# Shaping a minibinder against a transketolase C-terminal domain protein

The target was a transketolase C-terminal domain-containing protein from a Treponema endosymbiont of Eucomonympha sp.; the sequence used may represent a single domain. Its binding site combined strands, helices and neighbouring loops.

Target sequence: MYHESHPFSVGKSIEIKPCRDIAIFSMGSILPEVVSAALKLQERHINARVINVHTLKPIDKEAVIKAASETRILFSVEEHTVFGGLGGIIAEILAETGAGVKLKRIGLPDSFAAGYGSVQDVRRMNCLDSDSIFTVIYKSIEGEI

Starting 71-residue minibinder: SPAYLVLYFGGLPEEEAVYLVIAKLYRRLGRLPTAREFREAWDRMEREYYEAYGEDDEEAFRAFLEEYRNQ

This is the structural model for those sequences.
């Protein structure tokens, strides 16, 4: 629940969250797909915090550490290979701080993106559309990693 | 427990666009939108932007969002 004059303004939640709370870090223009996936999760009674990352250098380390301490699993979503990008930097922070939280990275394989066509077509072919993002997250919560 | 969504934004125009779309839906529906409702409203917002400005330009998008906010 939000305390701002507008229900969805930026800020911390002050509600006591269930143990199934998750954090999703996103970067780039993929944000609407991530928000759509988060809304699909809400329809299944899984609450998500979505943290949009603007820069990798420097990254907001405190947001990563806070999410790691308050959730059981972290996700990163990027239209980039997961190696050396957003997911890589989050993994480095978790390793250096010794956080015992799982990280599931969602992004492009270590190669060129598959397919040509509209942005939505390319996203679907590379499993970066909202349905694919939701499916990966939902299966990870259910222990099908 | 109740369903909710917590968004951490730094003020980028695409972040504001997401916020405005959800906020307008929330005002109209009295609840958080479904993913389908969000997608339809997002696609409509994008279509309106491109019909008005015809290009991918950050300053044009910021100007559009200022008008969109007041609708």
């Amino acid at each position: 629940m939000y305390h701002e004059s507008h229900p969805f303004s930026v800020g911390k939640s002050i509600e006591i969250k269930p143990c199934r709370d998750i954090a999703i870090f996103s970067m780039g223009s993929i944000l609407p797909e991530v928000v759509s996936a988060a809304l699909k999760l809400q329809e299944r009674h899984i609450n998500a915090r979505v943290i949009n990352v603007h820069t990798l250098k420097p990254i907001d380390k405190e947001a990563v550490i806070k999410a790691a301490s308050e959730t059981r699993i972290l996700f990163s979503v990027e239209e980039h290979t997961v190696f050396g990008g957003l997911g890589g930097i989050i993994a480095e922070i978790l390793a250096e701080t010794g956080a015992g939280v799982k990280l599931k990275r969602i992004g492009l394989p270590d190669s060129f993106a598959a397919g040509y066509g509209s942005v939505q077509d390319v996203r679907r072919m590379n499993c970066l559309d909202s349905d694919s993002i939701f499916t990966v997250i939902y299966k990870s919560i259910e222990g099908e990693i | 427990s109740p369903a909710y969504l917590v968004l951490y934004f730094g003020g980028l125009p695409e972040e504001e666009a997401v916020y405005l779309v959800i906020a307008k839906l929330y005002r109209r529906l009295g609840r958080l939108p479904t993913a389908r409702e969000f997608r339809e409203a997002w696609d409509r917002m994008e279509r309106e932007y491109y019909e008005a400005y015809g290009e991918d330009d950050e300053e044009a998008f910021r100007a559009f969002l200022e008008e969109y906010r007041n609708q």

All structures and binding outcomes here were computed, not measured. Each step altered the running best, initially the starting design. Target residues are marked as such; all others belong to the binder.

At the start, the binder's strand paired through Val6 and Tyr8 with the backbone of target Ala48, Val50 and Asn52. Its first helix touched target Phe8, Leu31 and His54, and its second lay along the helix containing target Pro32 to Glu43.

## Step 1: Leu32 to Ala, Arg39 to Asn

Changing Leu32 to Ala and Arg39 to Asn reduced predicted binding. The shortened loop residue no longer reached target Phe8. In the second helix, a salt bridge to target Glu33 gave way to a hydrogen bond with target Ser36, and the binder shifted. The new bond apparently could not offset these losses.

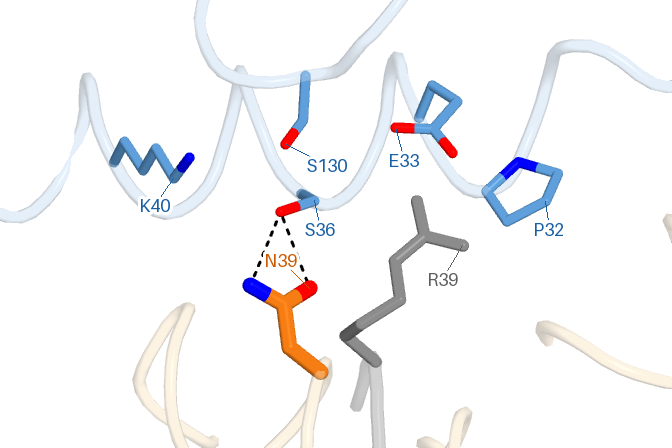
Arg39 to Asn is shown near target Glu33 and Ser36, with the old side chain gray, the new one orange and target residues blue. The close-ups each come from a single predicted structure, whose polar contacts are dashed; the text follows the consensus of the predictions, so the two can differ.

## Step 2: Glu15 to Leu, Ala35 to Arg

With Glu15 changed to Leu and Ala35 to Arg, predicted affinity fell sharply. No reliable bound arrangement emerged. Glu15 had hydrogen-bonded to target Asn52 and His54, which leucine's side chain cannot do. Ala35 had rested against target Lys40, where arginine might bring crowding and charge repulsion.

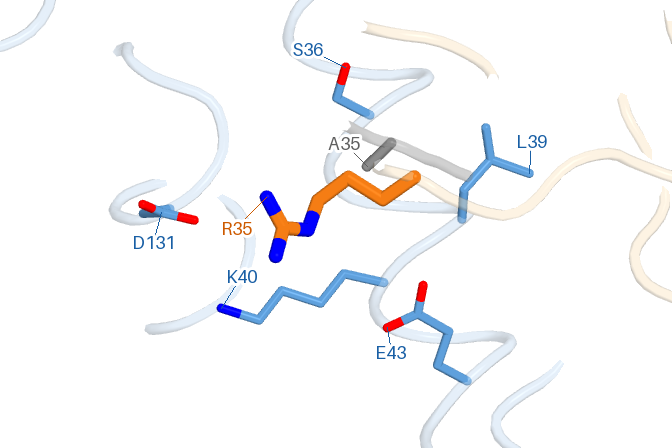
Ala35 to Arg is shown beside target Leu39, Lys40 and Glu43.

## Step 3: Ala35 to Asn, Arg39 to Thr

The design changing Ala35 to Asn and Arg39 to Thr was expected to be a much weaker binder. It could not be placed on the target with confidence. Threonine cannot preserve the salt bridge to target Glu33, and asparagine may have been too large where Ala35's backbone had hydrogen-bonded to target Glu43.

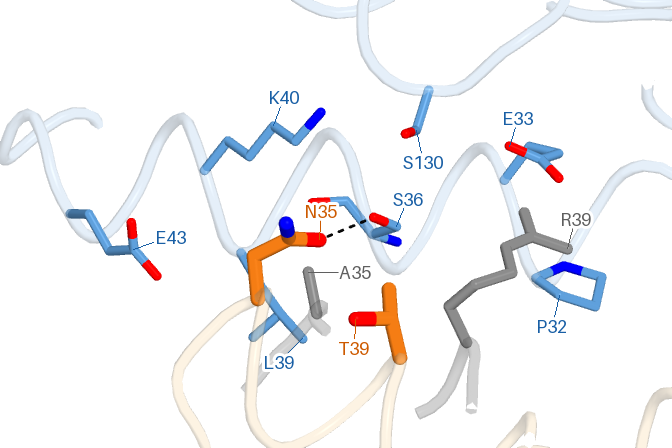
Ala35 to Asn and Arg39 to Thr appear with target Glu33, Lys40 and Glu43.

## Step 4: Ala3 to Met, Glu15 to Asn

Predicted affinity fell on changing Ala3 to Met and Glu15 to Asn. Methionine kept the loop's contact with target Gln42. Asn15 still hydrogen-bonded to target Asn52 but lost target His54 and Leu31, suggesting that glutamate's longer reach from the first helix was useful.

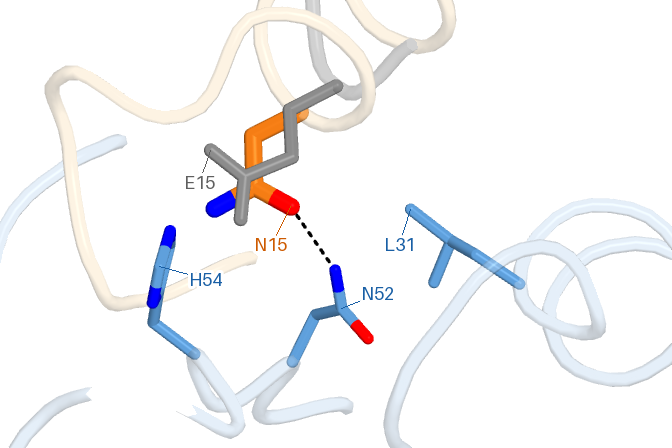
Glu15 to Asn is drawn with target Leu31, Asn52 and His54.

## Step 5: Ser1 to Asn, Arg39 to Ala

Changing Ser1 to Asn and Arg39 to Ala lowered predicted affinity. Neither residue at position 1 made lasting contact. Ala39 gave up the salt bridge to target Glu33, and the binder moved. The missing charge pair was the likelier cause, although it was not tested alone.

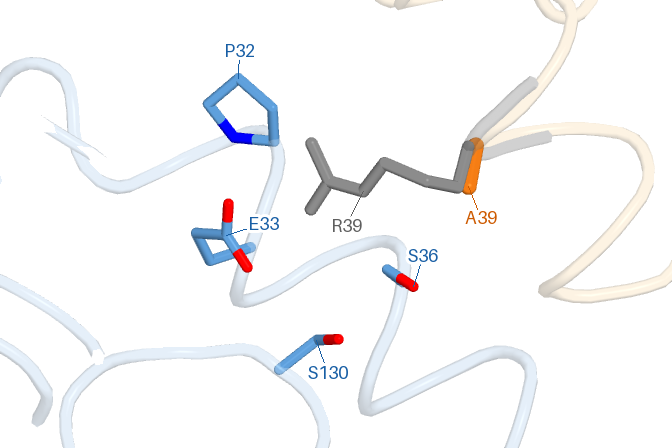
Arg39 to Ala is shown near target Glu33 and Ser36.

## Step 6: Ala3 to Thr, Glu14 to Phe

A weaker binder was predicted after changing Ala3 to Thr and Glu14 to Phe. Position 3 traded target Gln42 for target His45. In the first helix, Glu14 had only grazed target Leu31, whereas phenylalanine lay against target Gly28 and Ser29. The binder also shifted, so this added packing may have come at the expense of overall fit.

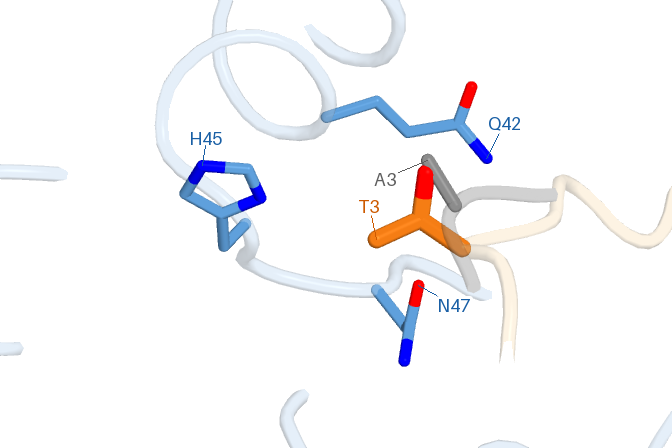
Ala3 to Thr appears beside target Gln42, His45 and Asn47.

## Step 7: Leu12 to Phe, Val18 to Ala

Predicted binding was reduced by changing Leu12 to Phe and Val18 to Ala. Loop position 12 moved from target His54 to target Gly28. Val18 had covered target Leu31 and Val35, but alanine only brushed the former. As the binder shifted, Tyr8 lost its backbone pairing, suggesting that side-chain fit elsewhere helped align the strand.

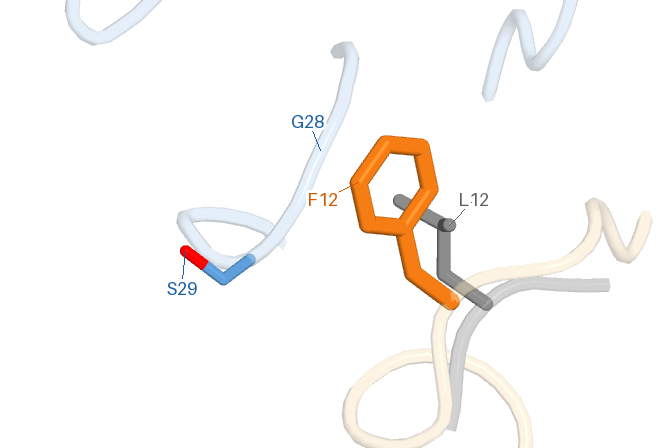
Leu12 to Phe is shown near target Gly28 and Ser29, with the old binder superimposed on the new placement.

## Step 8: Val6 to Glu, Glu14 to Leu

Changing Val6 to Glu and Glu14 to Leu improved predicted binding, and both changes entered the running best. Glu6 preserved the strand pairing and added a salt bridge to target Arg49. Leu14 settled against target Ser29 and Pro32, plausibly suiting the nonpolar proline ring better than glutamate had. Leu5 also gained contact with target Leu39. Either change could have supplied the benefit.

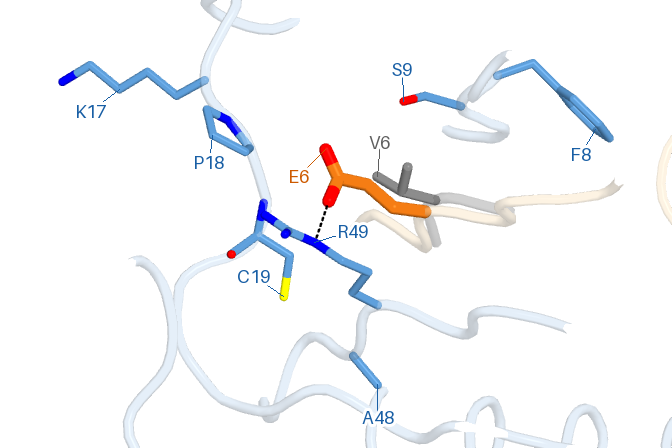
Val6 to Glu is drawn with target Lys17, Ala48 and Arg49.

## Step 9: Ile22 to Lys, Thr34 to Val

After Ile22 was changed to Lys and Thr34 to Val, predicted affinity fell steeply. Their own contacts did not explain this: position 22 still skimmed target Val35, and position 34 still met target Glu43. The binder did move, and Ala3 and Tyr4 lost contacts.

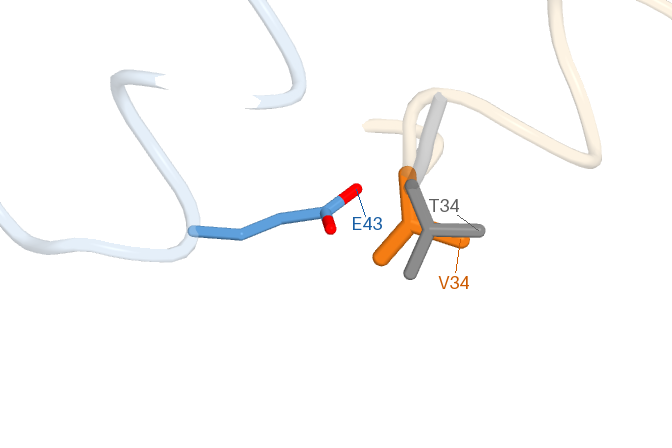
Thr34 to Val is shown beside target Glu43.

## Step 10: Glu6 to Asn, Phe9 to Lys

Changing Glu6 to Asn and Phe9 to Lys was expected to give a weaker binder. Both positions disengaged as the binder shifted. Position 6 lost its backbone pairing and salt bridge, while loop position 9 left target Leu31 and Asn52. Charged lysine was probably a poor substitute for an aromatic ring beside that leucine.

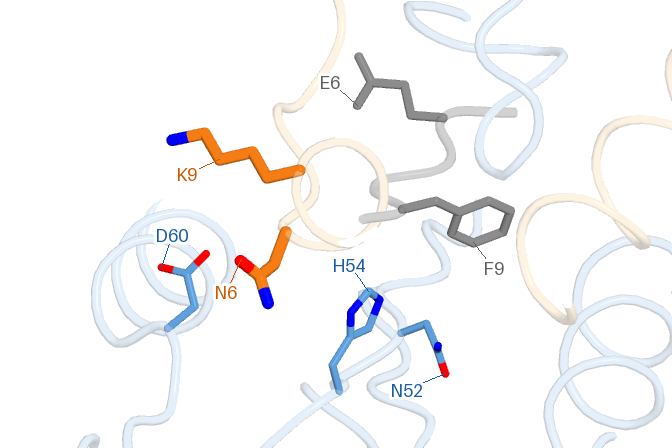
Glu6 to Asn and Phe9 to Lys appear with target Asn52, His54 and Asp60, with the old binder overlaid on the new placement.

## Step 11: Glu6 to Thr, Tyr8 to Ile

Predicted affinity rose on changing Glu6 to Thr and Tyr8 to Ile, and this design, retaining Leu14, became the running best. Both positions kept their backbone pairing and contact with target Arg49, and Ile8 still met target Ile51. The salt bridge at position 6 was thus dispensable here. Threonine and isoleucine branch at the beta carbon and favor extended backbones, so they may have steadied the strand.

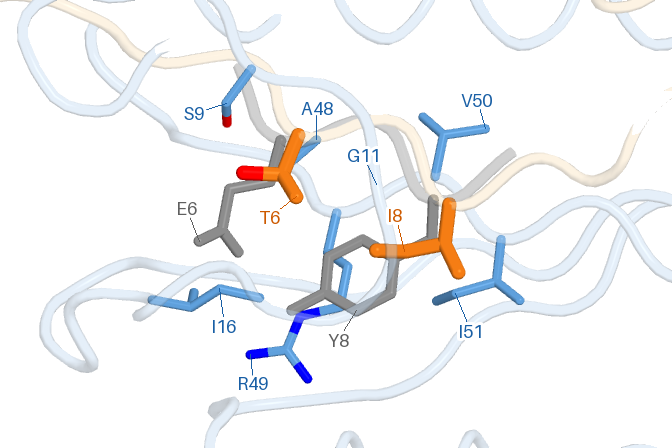
Glu6 to Thr and Tyr8 to Ile are shown along target Ala48 to Ile51.

## Step 12: Leu5 to Ile, Leu7 to Ile

Changing Leu5 to Ile and Leu7 to Ile greatly reduced predicted binding. These strand leucines had paired with the backbone of target Pro7, Ser9 and Gly11, and those bonds disappeared. Ile5 contacted target Ala38 and Leu39, but Ile7 made only glancing contacts. Beta branching therefore did not help everywhere; here side-chain shape probably mattered more than strand preference.

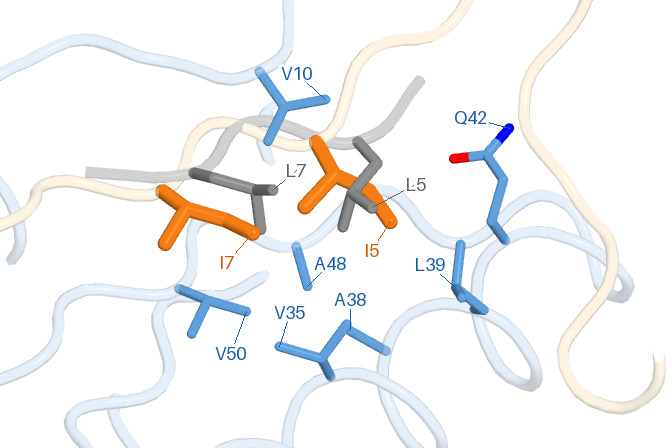
Leu5 to Ile and Leu7 to Ile appear among target Val10, Ala38, Leu39 and Val50.

## Step 13: Ala3 to Ile, Gly10 to Leu

A much weaker binder was expected from changing Ala3 to Ile and Gly10 to Leu. Ile3 stayed against target Gln42. Leu10 pressed on target His54, which glycine had scarcely reached, while the binder shifted and Glu15 lost its hydrogen bond to that histidine. The added bulk may have displaced a more useful interaction.

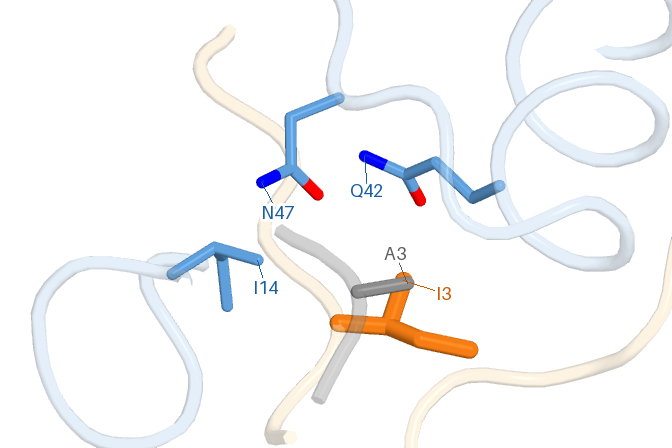
Ala3 to Ile is drawn near target Gln42 and Asn47.

## Step 14: Leu7 to Phe, Gly11 to Gln

With Leu7 changed to Phe and Gly11 to Gln, predicted binding was reduced. Phe7 contacted target Phe8, Val35 and Val50 but lacked leucine's backbone bonds to target Ser9 and Gly11. Position 11 remained at the fringe of target His54. The larger ring may have hindered pairing, though losing glycine's flexibility could also have contributed.

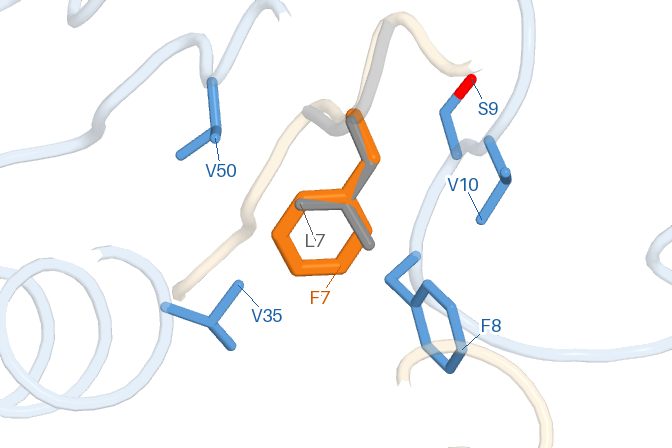
Leu7 to Phe is shown among target Phe8, Val10, Val35 and Val50.

## Step 15: Phe9 to Tyr, Leu14 to Ile

Predicted affinity fell sharply on changing Phe9 to Tyr and Leu14 to Ile. Position 9 left target Leu31 and Asn52 for target His6. Ile14 kept target Pro32 but lost target Ser29 and Leu31. This patch seemed sensitive to differences as small as an added hydroxyl or a relocated branch.

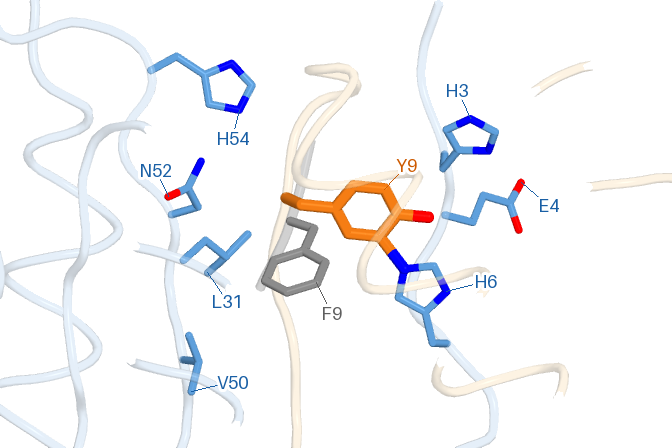
Phe9 to Tyr appears with target His6, Leu31 and Asn52.

## Step 16: Leu32 to Ala, Pro33 to Ile

Changing Leu32 to Ala and Pro33 to Ile caused a large drop in predicted affinity. Ala32 lost leucine's contacts with target Pro7, Phe8 and Gln42. Although Ile33 engaged target Leu39 more fully, the binder moved and Tyr26 left target Phe8. Both leucine's bulk and proline's rigidity may have held this loop in place.

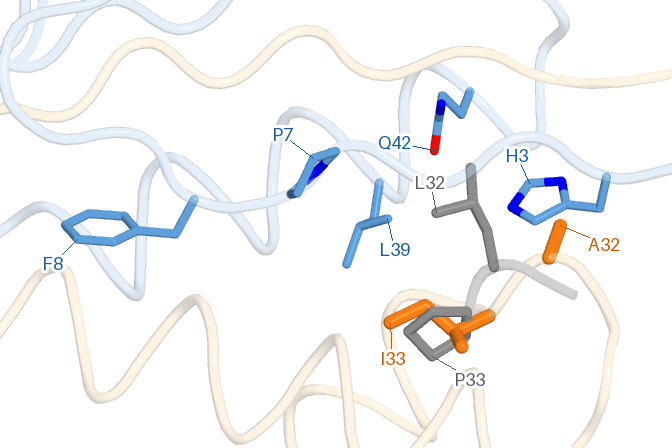
Leu32 to Ala and Pro33 to Ile are drawn with target Pro7, Phe8, Leu39 and Gln42.

## Step 17: Val18 to Asn, Ile22 to Phe

The design changing Val18 to Asn and Ile22 to Phe was expected to be a far weaker binder. Its position on the target was uncertain, so new contacts could not be assigned. Polar asparagine probably suited target Leu31 and Val35 poorly, and phenylalanine may have crowded the spot where Ile22 had met target Phe8.

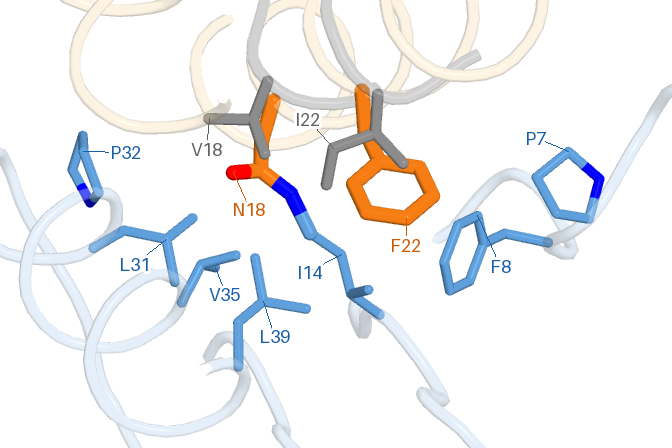
Val18 to Asn and Ile22 to Phe are shown near target Phe8, Leu31 and Val35.

## Step 18: Ala3 to Pro, Tyr19 to Arg

Changing Ala3 to Pro and Tyr19 to Arg reduced predicted binding. Position 3 lost target Gln42, position 19 lost target Phe8 and Val10, and the binder shifted. Arginine was likely a poor match for that nonpolar patch, while proline may have constrained the approach to the strand.

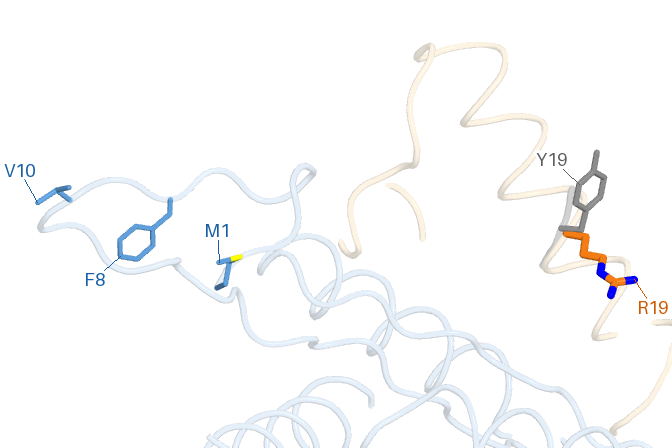
Tyr19 to Arg appears beside target Phe8 and Val10.

## What this target wants from a binder

The overall best design came from step 11 and carried Val6 to Thr, Tyr8 to Ile and Glu14 to Leu. It was expected to be a much stronger binder than the starting design, and its interface was modelled with confidence.

Final sequence: SPAYLTLIFGGLPLEEAVYLVIAKLYRRLGRLPTAREFREAWDRMEREYYEAYGEDDEEAFRAFLEEYRNQ

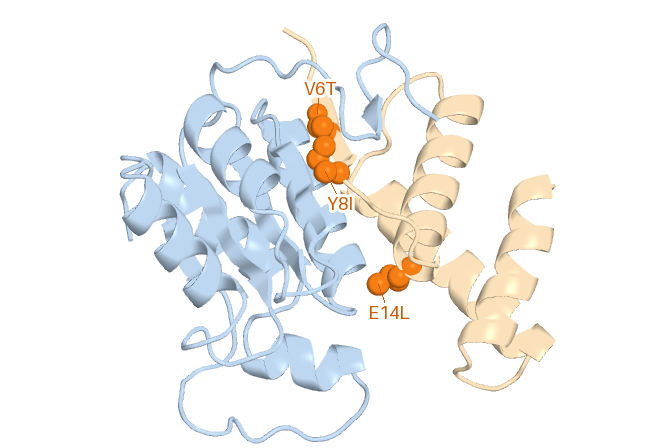
The final complex is shown with the target pale blue, the binder pale orange and side chains differing from the start as orange spheres.

The predictions favored a strand paired on both edges: Thr6 and Ile8 with target Ala48, Val50 and Asn52, and Leu5 and Leu7 with target Pro7, Ser9 and Gly11. Beta-branched side chains suited the first pair, and leucines the second.

Around the strand, they favored closely fitted hydrophobic side chains: Phe9, Leu14 and Val18 around target Leu31, and Tyr19, Ile22 and Leu32 around target Phe8. Aromatic Tyr26, Phe38 and Trp42 added packing but were never varied. The preferred polar contacts were Glu15 reaching target Asn52 and His54, Arg39 pairing with target Glu33, and the backbone of small Ala35 bonding to target Glu43.

Because changes came in pairs, these individual preferences remain inferences. Overall, the predictions argued against trimming the hydrophobic anchors, making them polar or charged, removing the Glu15 or Arg39 interactions, and adding bulk or branching where it disturbed existing hydrogen bonds.